Mutating a nanobody against a YbeY family metalloprotein

The target is a YbeY/UPF0054 family metalloprotein from Peronosporaceae, or possibly one domain of it: MVQVSKALAGTRAALSPRALLKLQAQVQAMVRCLNCPGGPWDVGVMLTTDDHVQKLNRKFRKKDKPTDTLSFPFHKVRAPGRFPRVKTKEERYLGDIYISPAYVRRQCEDPELEEVTTLEERLPVLMAHGLCHLMG

The starting binder is a 120-residue nanobody, numbered sequentially like the target: EVQLVESGGGLVQPGGSLRLSCTTSTSLFSIDLMGWYRQAPGKQRELVASILDDDLPEYADSMKGRFTISRDNARNTVFLEMNNLTTEDTAVYYCNAKLFYEDGTNDRYWGQGTQVTVSS

Backbone model:
Amino acid sequence: MVQVSKALAGTRAALSPRALLKLQAQVQAMVRCLNCPGGPWDVGVMLTTDDHVQKLNRKFRKKDKPTDTLSFPFHKVRAPGRFPRVKTKEERYLGDIYISPAYVRRQCEDPELEEVTTLEERLPVLMAHGLCHLMG
Amino acid sequence: EVQLVESGGGLVQPGGSLRLSCTTSTSLFSIDLMGWYRQAPGKQRELVASILDDDLPEYADSMKGRFTISRDNARNTVFLEMNNLTTEDTAVYYCNAKLFYEDGTNDRYWGQGTQVTVSS
């Protein structure tokens, strides 16, 4: 489920409702492709502010700066492609991903880039990278 | 293990208000992130609000600013104030606790949920 912080409303980091629906569908497709055992698995995705990501990064990673994404796995995965077997629906959870669209937009607008990319194009790539981190 | 007990749900008319409570079995100082989620029939469970141990609240944009999360560390209780309720707010509301570890993993715990029904 992709959730959006209220603090993003009306900012340059806001995504249109259409872009959010597309991103949600892309994330769900990626999770299905992981072929996790026991049924549909879920992931928590929060599009939030630089300030929120920075506070998480400071508190849990000892880095007092914003970043594009932070991932918090729910399970320890021993090797790529080896998912834990779980007993309950609540345990069919990959973990949480926090993303700052403001940070990502600044990356997209970097004048040193040879290619022009949009926030809408970068977010699915970051989601894929975040999902890989949740899997070990 | 953290145990969470929600209360305060019930039937309310549109435009009404409710306050939900979530009491934890351990000190709120030992829990990194408390949150409220909800799940309507046929829908995915969605974040409503969350609060860090330093009182920084985050709200889902979809709630339109009608909800307020708060915590009372002395009573190990987290609240959700819900105002201007509509039938679309009908759902089971779940309390959530997350603990983040230095190895990068987390634990999460759910309460049993409390039903909120908005109907005339």

The binder's framework and CDR2 lie along target residues Q3 to K6. CDR1 and CDR2 meet a target helix bearing H52, K55, K59 and F60, while CDR3 reaches the target's F72 to K76, Y93 and D96. All structures and binding effects here are computed, not measured. Each round mutates the best design so far, called the template.

Round 1. Y59S in CDR2 is paired with G104A in CDR3. Y59 rests against target K6 and shares a backbone hydrogen bond with it, while G104 only grazes target R61, S71, F72 and P73. Carrying both mutations, the binder is predicted to bind far more weakly than the template. It has no reliable pose, and the loss cannot be assigned to either change.

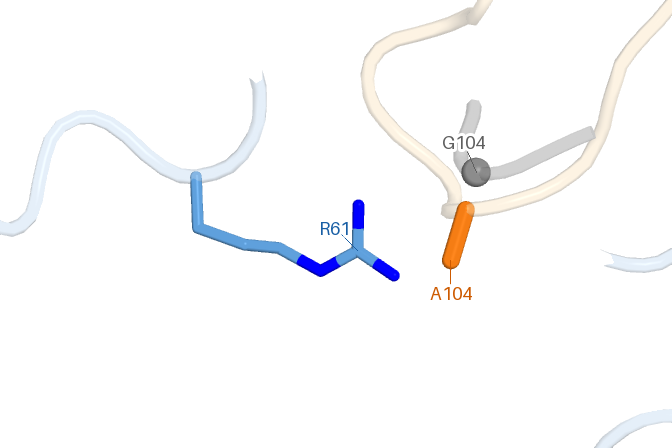
G104A near target R61, with the old side chain gray, the new one orange and target residues blue. The close-ups each come from a single predicted structure, whose polar contacts are dashed; the text counts only contacts that most of the models share.

Round 2. G104F, made alone, puts a large aromatic ring on the glycine that skims target R61 and S71 to P73. Against the template, it likely loses on binding by a wide margin. No dependable pose emerges. The loop may lack room for the ring, or may need a backbone shape that glycine adopts most easily.

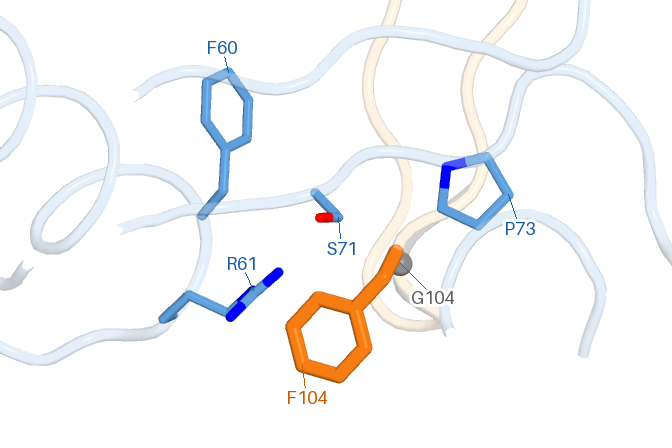
G104F with target F60, R61, S71 and P73.

Round 3. E58S shortens a CDR2 glutamate that hydrogen bonds to target S5 and lies against target H52. With serine in place, the binder is predicted to fall far short of the template. Its placement is uncertain, but a plausible explanation is that serine cannot reach as far as glutamate to bridge these two parts of the target.

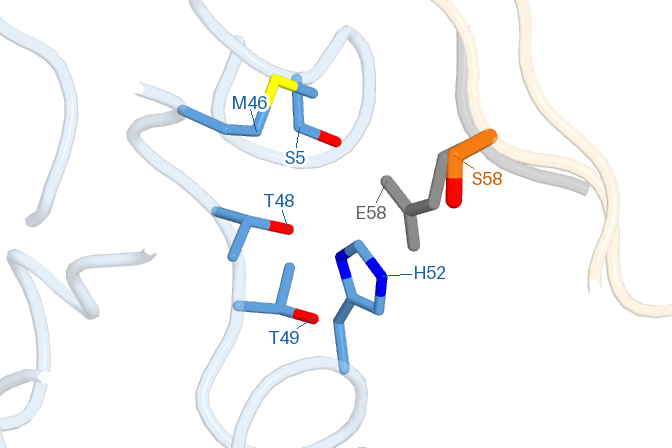
E58S laid onto the template's pose, with target S5, M46, T48, T49 and H52.

Round 4. Y59T, with no accompanying mutation, replaces the tyrosine that packs and hydrogen bonds with target K6. The binder is impaired in predicted binding and again lacks a trustworthy pose. Threonine can make the same backbone bond in principle, so the side chain probably matters: a flat ring covers lysine's hydrocarbon stem better than a short branch does.

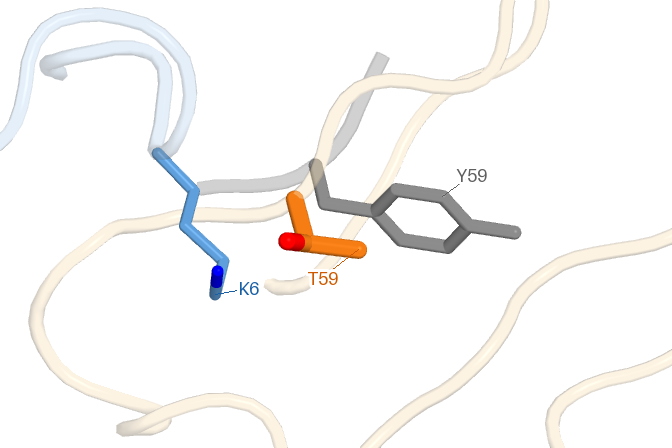
Y59T beside target K6.

Round 5. L33I rearranges a CDR1 side chain that just brushes target Y98. Against the template, it likely wins on binding. The isoleucine makes light contact with target L56 as well as Y98. Branching nearer the backbone may suit this hydrophobic spot, though such faint contacts hardly explain the gain. L33I joins the template.

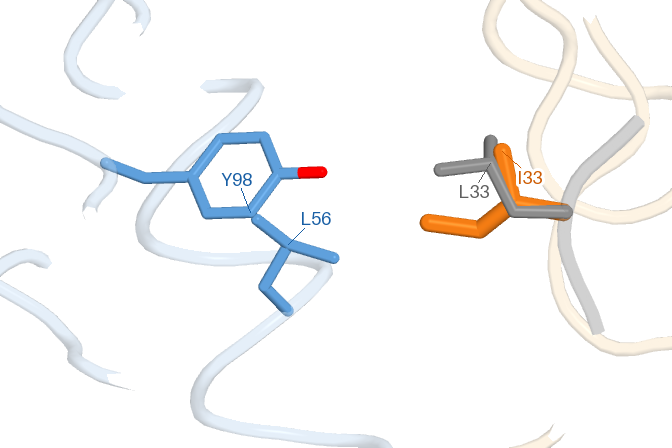
L33I with target L56 and Y98.

Round 6. N106L makes a polar CDR3 residue hydrophobic. The asparagine hydrogen bonds to the backbone of target F72 and P73 and leans on target F74. With leucine in place, the binder is predicted to outperform the template by a large margin. L106 packs against target F72, Y93 and D96, and its backbone bonds to those of P73 and H75. Binder Y101 and T105 also gain contact with target H75, although binder R108 leaves target F74. This aromatic patch probably rewards a nonpolar side chain, while the main chain still supplies hydrogen bonds. N106L is carried forward.

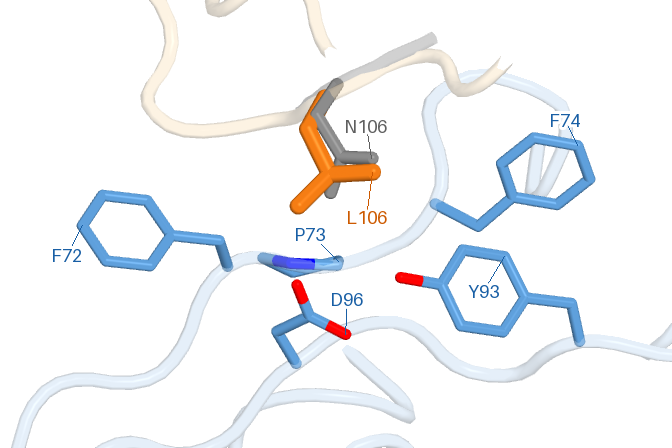
N106L among target F72, P73, F74, Y93 and D96.

Round 7. L56S replaces the binder's CDR2 leucine that lies against target K55. Carrying it, the binder is expected to bind less well than the template. The serine keeps contact with K55 and adds a hydrogen bond, but binder L52 loses target F60, and CDR3 trades contacts with target H75 for others with F74 and K76. A hydrogen bond that competes with water may be poor compensation for leucine's nonpolar surface.

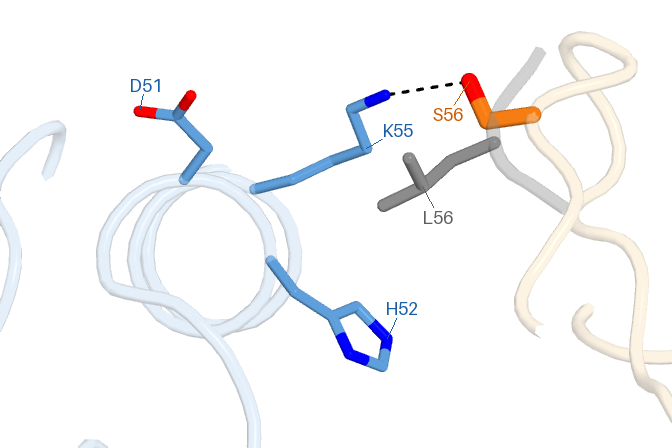
Binder L56S with target D51, H52 and K55.

Round 8. Binder L56I is combined with L106F. The first leucine sits against target K55; the second packs on target F72, Y93 and D96 and makes backbone bonds to P73 and H75. Against the template, the pair likely wins on binding. I56 only skims K55, whereas F106 spreads across target F72, P73, F74, G95 and D96 without the earlier backbone bonds. Binder D32 and L52 gain packing on target K59, while binder Y101 and T105 lose contacts with target H75. The ring may fill the patch more fully, but neither mutation is tested alone. Both enter the template.

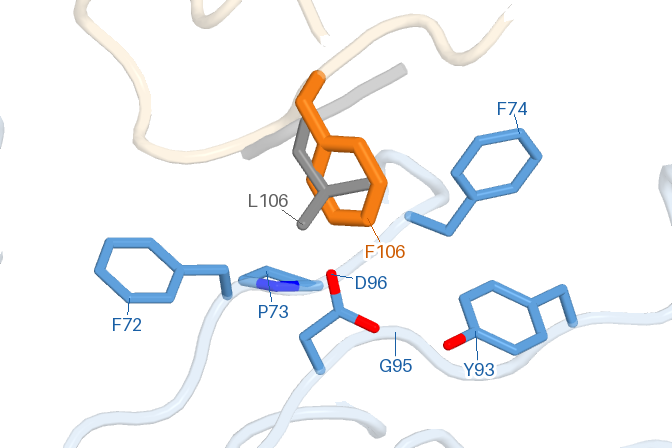
L106F among target F72, P73, F74, Y93, G95 and D96.

Round 9. Y59V and F100T remove two aromatic rings from the binder, one against target K6 and the other, in CDR3, against target F60 and F72. With both in place, the binder is predicted to underperform the template badly. No convincing pose is found. The result fits the earlier losses at position 59, but leaves the share due to F100T unknown.

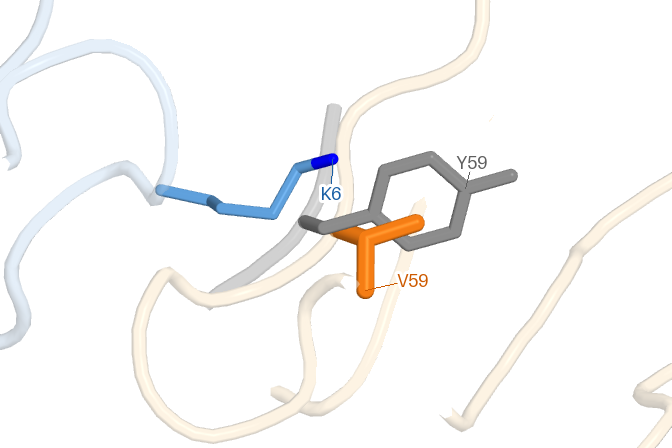
Y59V laid onto the template's pose, beside target K6.

Round 10. T105M lengthens a CDR3 residue that rests on target P73. Carrying it, the binder is essentially unchanged in predicted binding. Methionine reaches target H75 and K76 as well, but binder D103 loses its salt bridge to K76, and binder F106 loses its packing on P73. Gains and losses may cancel, and the template keeps threonine.

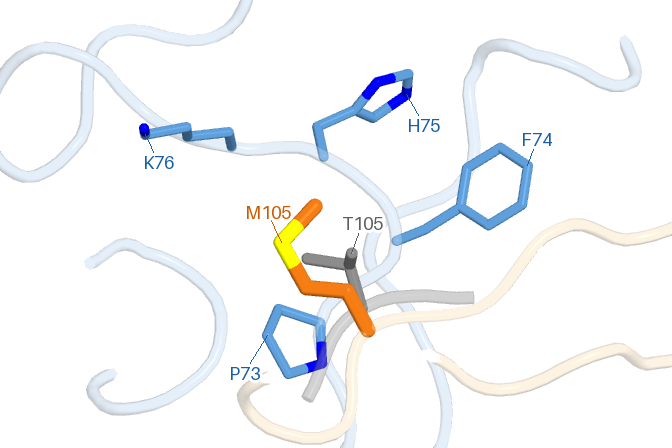
T105M with target P73, F74, H75 and K76.

Round 11. D32E in CDR1 accompanies D103I in CDR3. D32 lies against target K59 and F60 and forms a salt bridge with K59, while D103 forms one with target K76. Against the template, this pair likely loses on binding. E32 keeps the packing but not the salt bridge, and I103 finds no lasting partner. Binder L52 and D53 also lose packing on the target helix, although CDR3 regains target H75. The longer acid may disturb the fit around K59, but its effect is not isolated.

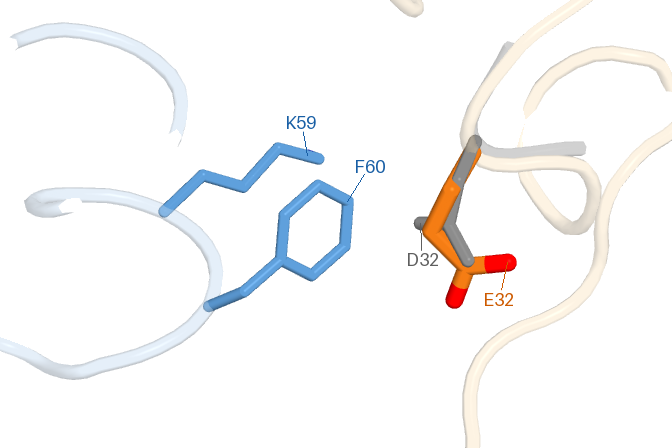
D32E beside target K59 and F60.

Round 12. T105F puts a ring in place of the threonine on target P73. With it, the binder is predicted to roughly match the template. Like methionine, phenylalanine touches target P73, H75 and K76, and binder D32 loses its packing on target K59. Extra contact along this edge seems to add little, so the template stands.

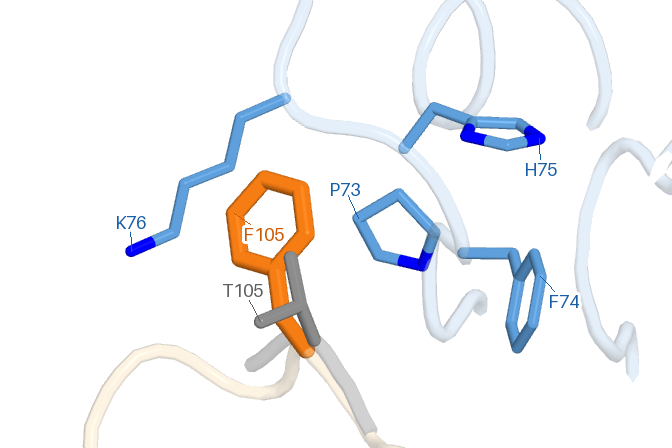
T105F with target P73, F74, H75 and K76.

Round 13. K98L and F100L both alter CDR3, where K98 forms a salt bridge with target D96 and F100 packs against target F60 and F72. Carrying the pair, the binder is severely impaired in predicted binding. The pose moves, both leucines settle on target F60, and binder L52 and D53 lose packing on that helix. Losing the charge pair, the ring or both may remove what holds the binder in position.

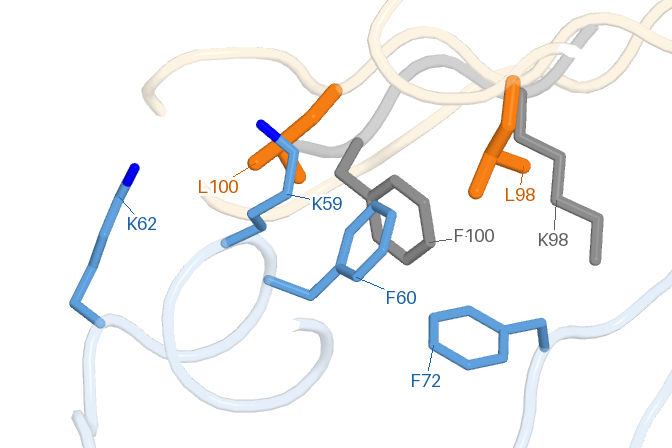
K98L and F100L with target K59, F60, K62 and F72, the template laid onto the variant's pose.

Round 14. D103Q neutralizes the CDR3 aspartate that pairs with target K76. Against the template, it likely ties on binding. Glutamine makes no persistent target contact, so this salt bridge appears dispensable, perhaps because water competes for it. That also points tentatively to D32E in round 11, although isoleucine need not behave like glutamine. The template keeps aspartate.

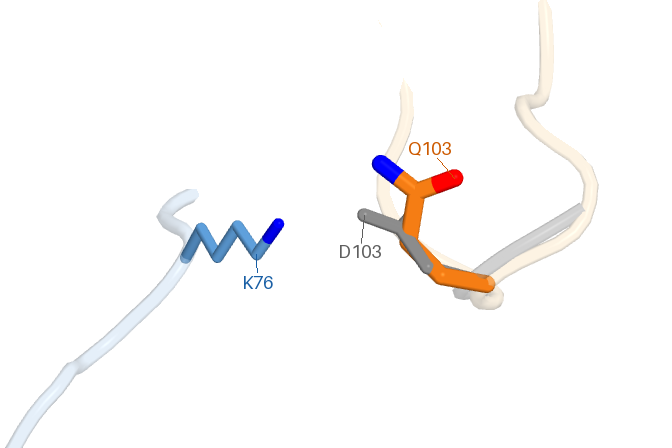
D103Q near target K76.

Round 15. K98L, now alone, removes the binder lysine that pairs with target D96. With leucine in place, the binder is predicted to underperform the template by a wide margin. L98 has no stable target contact, the pose shifts, and binder L52 and D53 again lose packing on the helix. This mutation is enough for a loss like that of round 13, suggesting that the salt bridge anchors the binder and leaving the cost of F100L unknown.

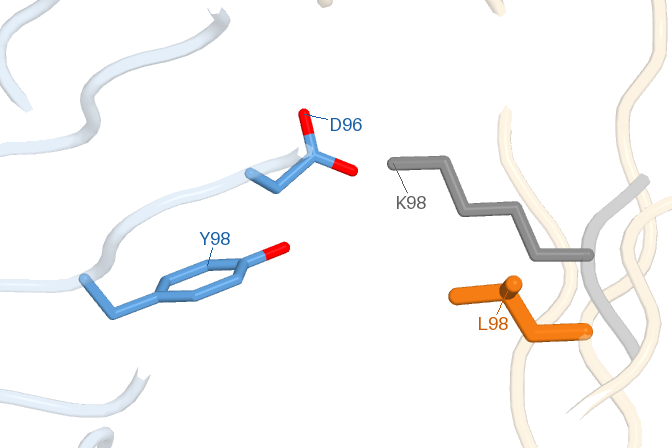
K98L with target D96 and Y98.

The best design comes from round 8 and differs from the start by L33I, L56I and N106F. It has a confidently modelled interface and is predicted to bind far better than the starting nanobody.

Its sequence is: EVQLVESGGGLVQPGGSLRLSCTTSTSLFSIDIMGWYRQAPGKQRELVASILDDDIPEYADSMKGRFTISRDNARNTVFLEMNNLTTEDTAVYYCNAKLFYEDGTFDRYWGQGTQVTVSS

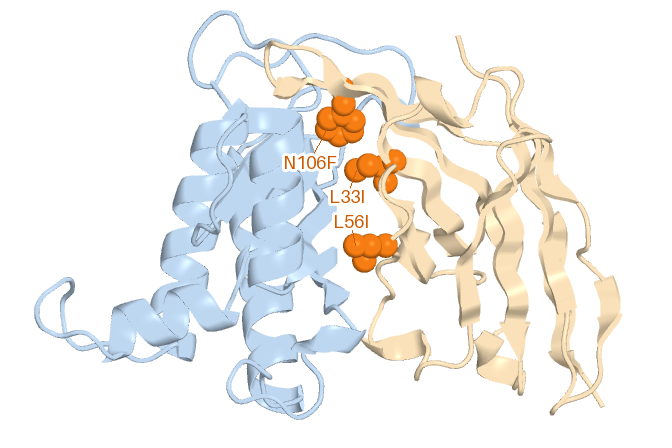
The final complex, with the target pale blue, the binder pale orange and side chains that differ from the start as orange spheres.

Against this target, the predictions favor a large hydrophobic side chain at binder position 106, covering the patch around target F72, and a lysine at 98 to pair with target D96. They favor keeping binder E58 by target H52, the Y59 ring against target K6, and glycine at 104. Isoleucine is preferred to leucine at 33, and a nonpolar residue to serine at 56. Binder D32 at target K59 and F100 between target F60 and F72 are sensible to keep, though each is changed only alongside another mutation. Binder position 105 tolerates larger hydrophobic residues and 103 tolerates glutamine, without predicted benefit. The changes to avoid are shortening 58 or 59, adding bulk at 104 and replacing the charge at 98 with a hydrophobic side chain.